# Mutating a minibinder against a Polyangiaceae polyketide cyclase

Target, a polyketide cyclase from Polyangiaceae: MPLLFTIEERFDASPEDVFRLATDIDAFGDWMPNFVRVEKLTGAVVGKGAMWRETRKMFGKESTELFEVTAAEPGRRLDLFVDGQKGTTGRGAYRFRYVFEPEGAGTLLKMEGEIAGMGWFMETLGRLFIGSFKKAVHGDLKAMKTHLERRRAS

Starting minibinder, 75 residues: SKERVRAYISVLKRRYPALYASFQDYLAEKAEEEDDEDDELTEEEVNADFLMQLFYHGLTESQMQDAYAQALAEQ

The two are predicted to dock like this:
């Protein structure tokens, strides 16, 4: 059974600005924690079918994952899929569904995460496992928030 | 079952001491990057991070299952 989690984060930036930063592959290194490199596979256009390889330092070692956009509605929705079989770990299937809701002049970002293909054993331990993963993903959103708020302050 | 997780972690430390040492190095590096307030991890958070590191970088699912079976047998 898949592991499911949700995260919410509030931004002092419009849905369009948050979406743009989240999809500006060339700017990932400006805000992402533990960023090492990114390789665009389908160019700079972010829409359904866009793909890139993203390398981060995870638990002290480099890990590369293949990201695919499975849905994109600018300023409203972004769905990502990671086939872990094509990355460093060789396992897992990860889905991230982001909804960008206007909240005054800012954004309430809601994210639903799904992790599958980890095997029944790790799914049984999933509470411990998912908590660490959720913390890492939430850290990305906080870094993005900080980055956008620095732009506004300057 | 916190006791079960602790037993599992104990077995993993004994079977894979080099991986545990690498994890301790990671924790030390992480602690050095923090400037002020204690973002101290609870025992549960440390154990979860170790399991995540092993699953992500260190061990196959089969190796993790074998260690879990050993932990149960020692109970």
């Amino acid at each position: 059974m898949p592991l499911l989690f949700t995260i919410e984060e509030r931004f002092d930036a419009s849905p369009e600005d948050v979406f743009r930063l989240a999809t500006d592959i060339d700017a990932f290194g400006d805000w992402m924690p533990n960023f090492v490199r990114v390789e665009k596979l389908t160019g700079a256009v972010v829409g359904k079918g866009a793909m890139w390889r993203e390398t981060r330092k995870m638990f002290g070692k480099e890990s590369t994952e293949l990201f695919e956009v499975t849905a994109a509605e600018p300023g409203r929705r972004l769905d990502l899929f990671v086939d872990g079989q094509k990355g460093t770990t060789g396992r897992g299937a990860y889905r991230f569904r982001y909804v960008f809701e206007p909240e005054g002049a800012g954004t309430l970002l809601k994210m639903e995460g799904e992790i599958a293909g980890m095997g029944w054993f790790m799914e049984t331990l999933g509470r411990l496992f998912i908590g660490s993963f959720k913390k890492a993903v939430h850290g990305d959103l906080k870094a993005m928030k900080t980055h956008l708020e620095r732009r506004r302050a300057s | 079952s916190k006791e079960r997780v602790r037993a599992y972690i104990s077995v993993l430390k004994r079977r894979y001491p080099a991986l545990y040492a690498s994890f301790q190095d990671y924790l030390a590096e992480k602690a050095e990057e923090e400037d002020d307030e204690d973002d101290e991890l609870t025992e549960e958070e440390v154990n979860a991070d170790f399991l995540m590191q092993l699953f992500y970088h260190g061990l196959t699912e089969s190796q993790m299952q074998d260690a879990y079976a050993q932990a149960l047998a020692e109970q």

In the starting complex, binder helix 3 lay across a largely hydrophobic site that included the target's loop residue Phe59 and helical residues Met122, Leu128, Phe129 and Phe133. Binder helices 1 and 4 met target Phe121. All structures and binding effects described here were computed, not measured. Each mutant was built on the best design so far, called the baseline, and compared with it.

## 1. Val5Leu

For the Val5Leu mutant, predicted affinity held steady. Valine and leucine at this helix 1 position both rested against target Leu128, so the larger side chain found no new partner. The starting design remained the baseline.

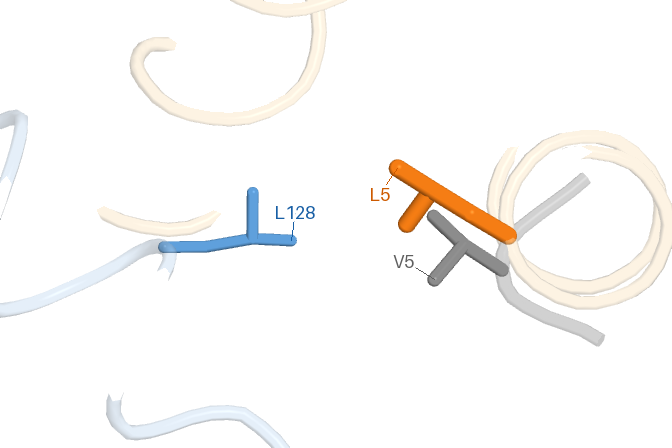
Val5Leu beside target Leu128, with the old side chain gray, the new one orange and the target's residues blue. These views use one predicted model apiece and draw its polar contacts as dashes; only those that persist from model to model count as bonds in the text.

## 2. Ala48Phe

The model suggested that Ala48Phe left affinity higher than before. The helix 3 alanine had touched target Leu128, whereas the phenylalanine lay against target Phe129, Ser132 and Phe133. Binder Glu44 and Asn47 also reached Phe129. Covering this aromatic patch with a ring probably outweighed the loss of binder Asp49's hydrogen bond to target Ser132. This mutant became the baseline.

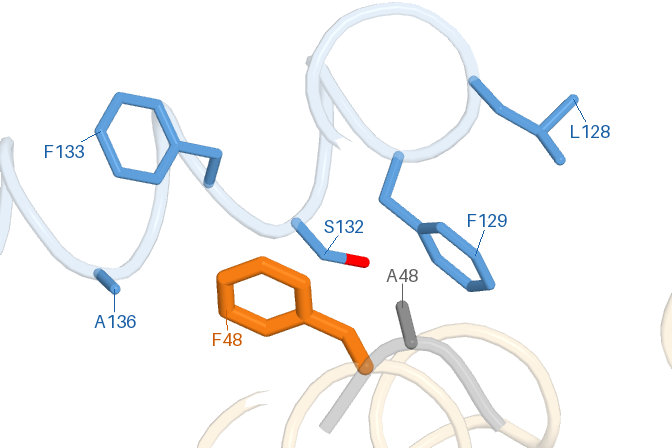
Ala48Phe with target Leu128, Phe129, Ser132 and Phe133.

## 3. Asp39Glu

Asp39Glu made no appreciable difference to predicted binding. The aspartate, in a binder loop, had no stable partner, while the longer glutamate formed a salt bridge with target Lys135. Exposed ion pairs on flexible loops often contribute little, which may have applied here. The mutation was not kept.

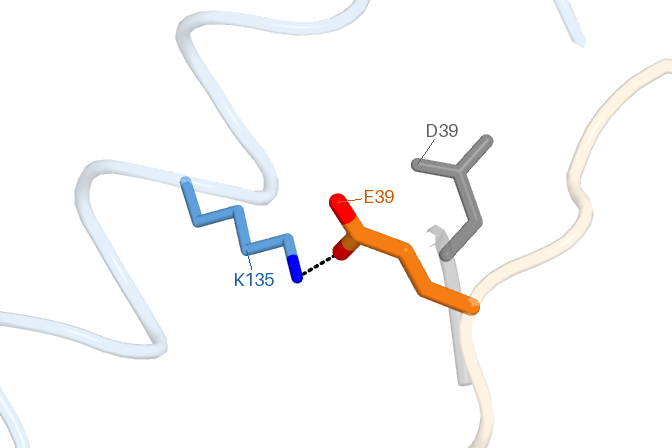
Asp39Glu with target Lys135.

## 4. Tyr56Trp

Introduced into helix 3, Tyr56Trp lowered the computed affinity. The tyrosine had nestled among target Met58, Phe59, Ser63 and Thr89, with a backbone hydrogen bond to target Lys61. Tryptophan hydrogen-bonded to Ser63 but gave up Phe59 and Lys61, suggesting that the bulkier ring fitted less well. Tyrosine stayed.

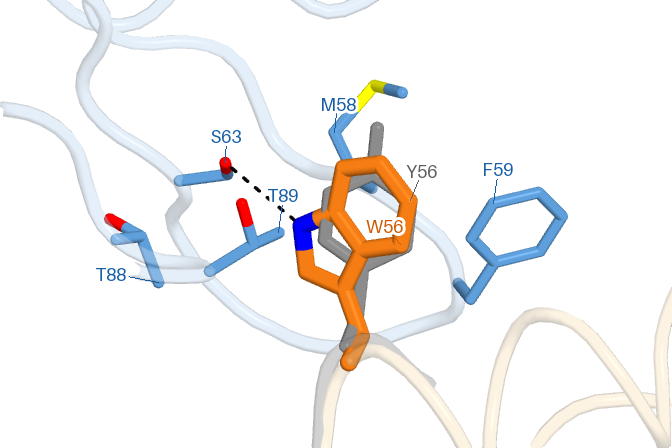
Tyr56Trp among target Met58, Phe59, Ser63 and Thr89.

## 5. Tyr26Trp/Phe48Trp

Predicted engagement of the target waned with Tyr26Trp/Phe48Trp. Each tryptophan kept the old contacts and added more: position 26, in helix 2, reached target Gly60, and position 48 reached target Leu125 and Gly126. Elsewhere, binder Leu59 lost its backbone hydrogen bond to target Arg91. The extra bulk may have shifted the binder, but neither mutation could be blamed individually. Both were dropped.

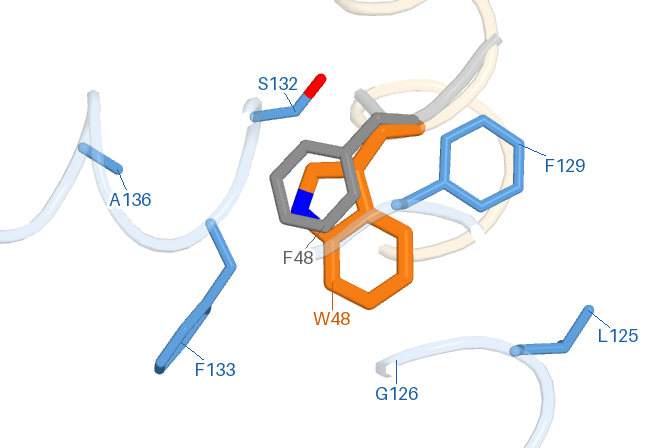
Phe48Trp with target Leu125, Gly126, Phe129, Ser132 and Phe133.

## 6. Tyr56Leu

For the Tyr56Leu mutant, modelled affinity declined. Leucine still touched target Phe59 and Thr89, but the tyrosine's contacts with target Met58, Ser63 and Lys61 were gone. Together with the tryptophan result, this suggested a partly polar niche matched to tyrosine's size and shape. The baseline was unchanged.

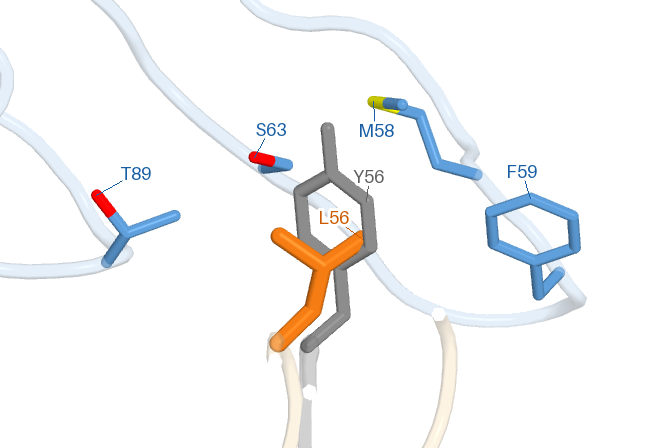
Tyr56Leu among target Met58, Phe59, Ser63 and Thr89.

## 7. Gln53His/Gln65Ile

The model put the affinity of Gln53His/Gln65Ile above that of the baseline. In helix 3, Gln53 had leaned on target Phe59, and histidine instead hydrogen-bonded to that residue's backbone. In helix 4, Gln65 had touched target Phe121, and isoleucine covered target Trp120 as well. Binder Phe48 also gained contact with Phe59. Either the hydrogen bond or the added nonpolar packing could have helped, and the pair was carried forward together.

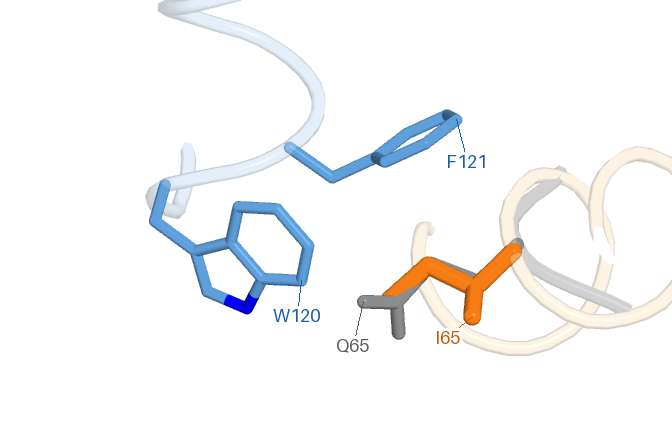
Gln65Ile against target Trp120 and Phe121.

## 8. Phe48Ala/Ile65Gln

Phe48Ala/Ile65Gln gave a weaker predicted binder. Alanine only grazed target Leu128 and Ser132, giving up the ring's contacts with target Phe59, Phe129 and Phe133. Glutamine kept target Trp120 but lost Phe121. The decline agreed with the earlier benefit of Phe48, although the share due to position 65 could not be separated. Neither reversion was kept.

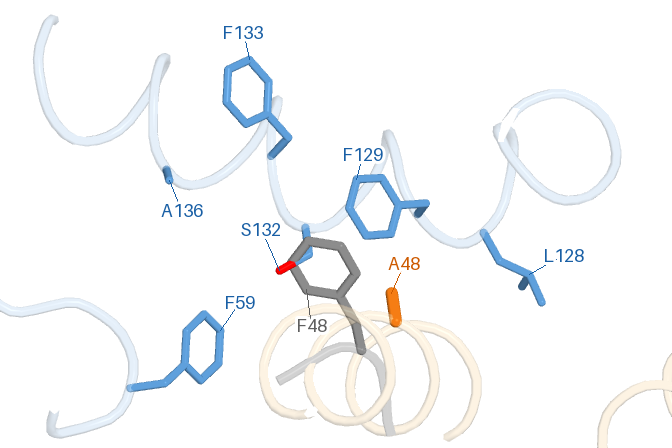
Phe48Ala with target Phe59, Leu128, Phe129, Ser132 and Phe133.

## 9. Glu61Asp

Placed in helix 4, Glu61Asp compromised the predicted affinity. The glutamate had lain against target Gly119 and Phe121 and hydrogen-bonded to the backbone of target Trp120 and Phe121. Aspartate traded all this for a salt bridge with target Arg91. With the charge unchanged, the likely cause was a side chain too short to reach the backbone NH groups at the start of that target helix. Glutamate was retained.

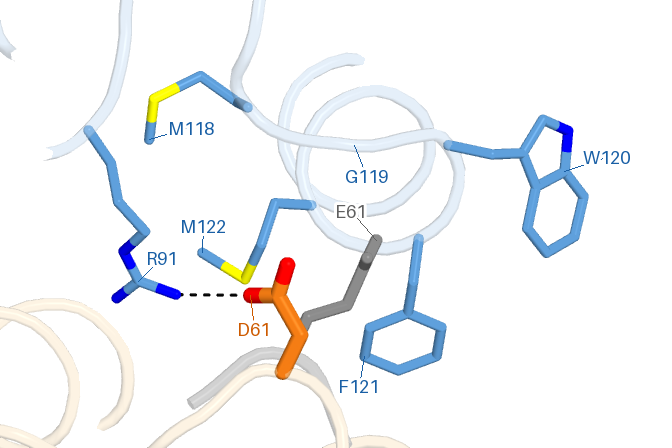
Glu61Asp with target Arg91, Gly119, Trp120 and Phe121.

## 10. Phe55Ile

Modelled binding weakened in the Phe55Ile mutant. The helix 3 phenylalanine had spanned target Thr89, Arg91, Met118 and Met122, with its backbone hydrogen-bonded to Arg91. Isoleucine reached only Met122. Hydrophobicity alone seemed insufficient where a flat ring could lie against methionine and arginine side chains. The mutant was discarded.

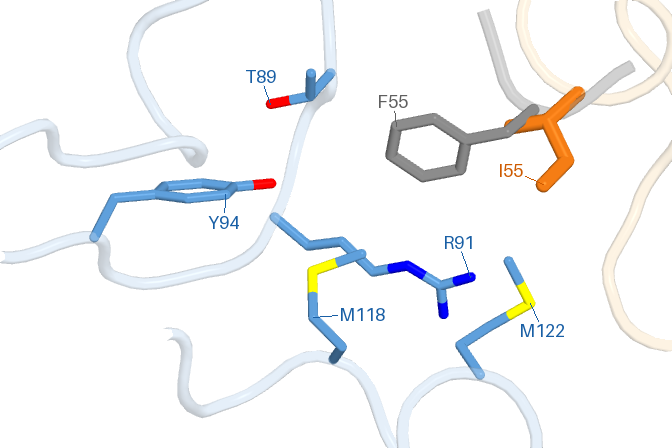
Phe55Ile among target Thr89, Arg91, Met118 and Met122.

## 11. Met52Phe

For the Met52Phe mutant, predicted affinity fell sharply. The methionine, in the middle of helix 3, had rested on target Phe59. The mutant could not be placed on the target with confidence, so there were no new contacts to explain the drop. One possibility was that a rigid ring could not fit where flexible methionine had. Met52 stayed.

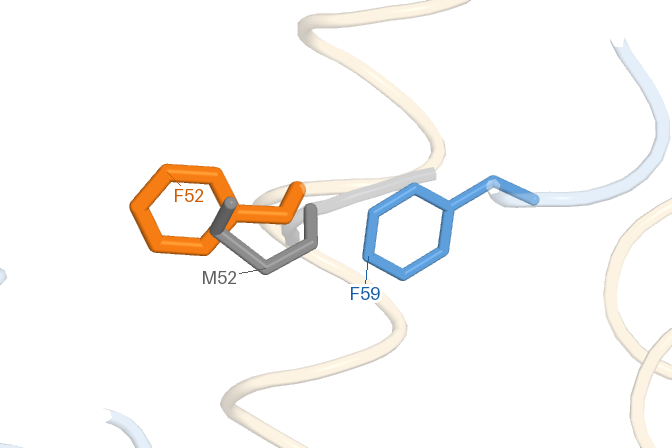
Met52Phe with target Phe59.

## 12. Phe48Asn

The model suggested that Phe48Asn left affinity lower than before. Asparagine hydrogen-bonded to the backbone of target Leu128 and still touched Phe129, but no longer met target Phe59, Ser132 or Phe133. Binder Met52 picked up contacts with Phe129 and Phe133, apparently without making up the loss. Like alanine, asparagine was probably too small to cover this patch. Phe48 was retained.

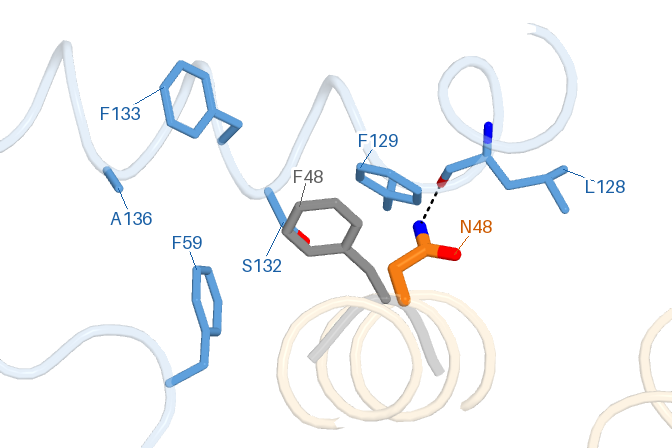
Phe48Asn with target Phe59, Leu128, Phe129, Ser132 and Phe133.

## 13. Tyr26Leu/His53Trp

Tyr26Leu/His53Trp yielded a poorer binder in the model. Leucine kept the tyrosine's contact with target Phe59 but lost Gly60. Tryptophan lay against Phe59 without the histidine's hydrogen bond to its backbone. Both mutations loosened ties to the same target loop, so this mutant alone could not show which mattered. It was set aside.

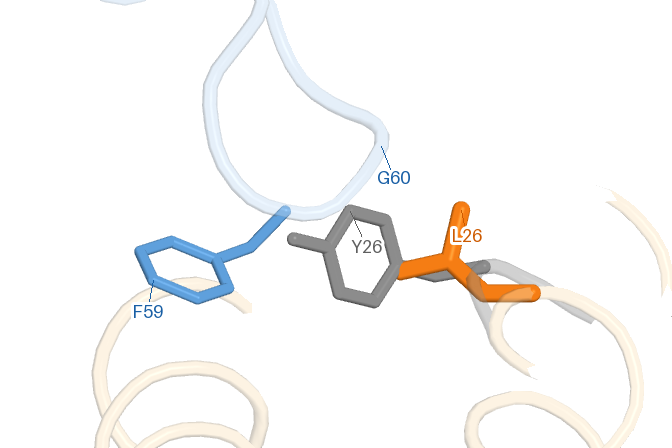
Tyr26Leu beside target Phe59 and Gly60.

## 14. Glu45Asp

Introduced near the start of helix 3, Glu45Asp improved the computed affinity. The glutamate had formed a salt bridge with target Lys135. Aspartate preserved it, settled against the lysine and added a hydrogen bond to target Ser132. The shorter side chain seemed to hold its carboxylate where it could serve both partners. This mutant became the baseline.

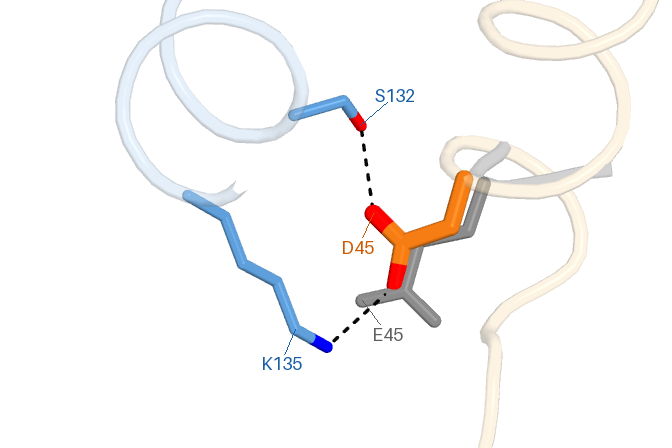
Glu45Asp with target Ser132 and Lys135.

## 15. Leu51Glu

Predicted engagement of the target diminished with Leu51Glu. The helix 3 leucine had sat against target Phe129, whereas glutamate touched target Leu125 instead. A carboxylate beside these nonpolar residues probably shed water without gaining a compensating partner. Leucine stayed.

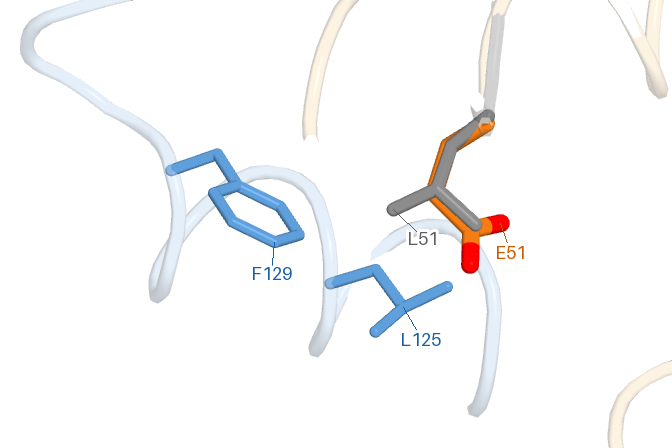
Leu51Glu with target Leu125 and Phe129.

## 16. His53Trp

For the His53Trp mutant, predicted affinity declined. As in the double mutant, tryptophan replaced the hydrogen bond to target Phe59's backbone with plain packing. Binder Tyr26 also lost target Gly60, and binder Phe48 lost Phe59. The mutation was thus unfavorable even with Tyr26 intact, perhaps because its bulk disturbed the fit around this loop. It was not kept.

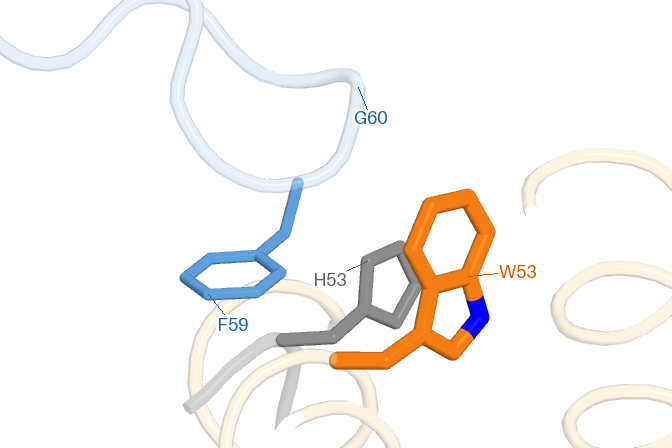
His53Trp beside target Phe59 and Gly60.

## The final design

The best design carried Glu45Asp/Ala48Phe/Gln53His/Gln65Ile. It was predicted to bind far better than the starting design, with a confidently modelled interface.

Final sequence: SKERVRAYISVLKRRYPALYASFQDYLAEKAEEEDDEDDELTEEDVNFDFLMHLFYHGLTESQMIDAYAQALAEQ

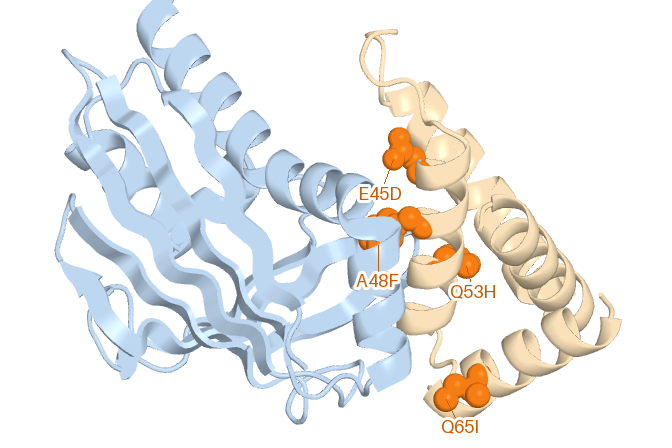
The final complex, with the target pale blue, the binder pale orange and the side chains that differ from the start as orange spheres.

## What the predictions favor

Binder helix 3 carried most of the interface. The predictions favored phenylalanine at 48 over the target's Phe59, Phe129 and Phe133, phenylalanine at 55 against target Arg91, Met118 and Met122, and tyrosine at 56 beside target Met58 and Ser63. Between them, position 51 suited nonpolar leucine and position 52 flexible methionine.

Among the polar contacts, reach appeared decisive: a short aspartate at 45 for target Ser132 and Lys135, but a longer glutamate at 61 for the backbone around target Trp120. Histidine at 53, bonded to the backbone of target Phe59, and isoleucine at 65, on target Trp120 and Phe121, were favored as a pair. Tyr26 stayed on the target's Phe59 loop, though it was never varied alone.

The predictions argued against aliphatic replacements at 55 and 56, small residues at 48, an acid at 51 and, most strongly, phenylalanine at 52. Extra bulk was no shortcut, as every mutant that introduced tryptophan was predicted to bind less well.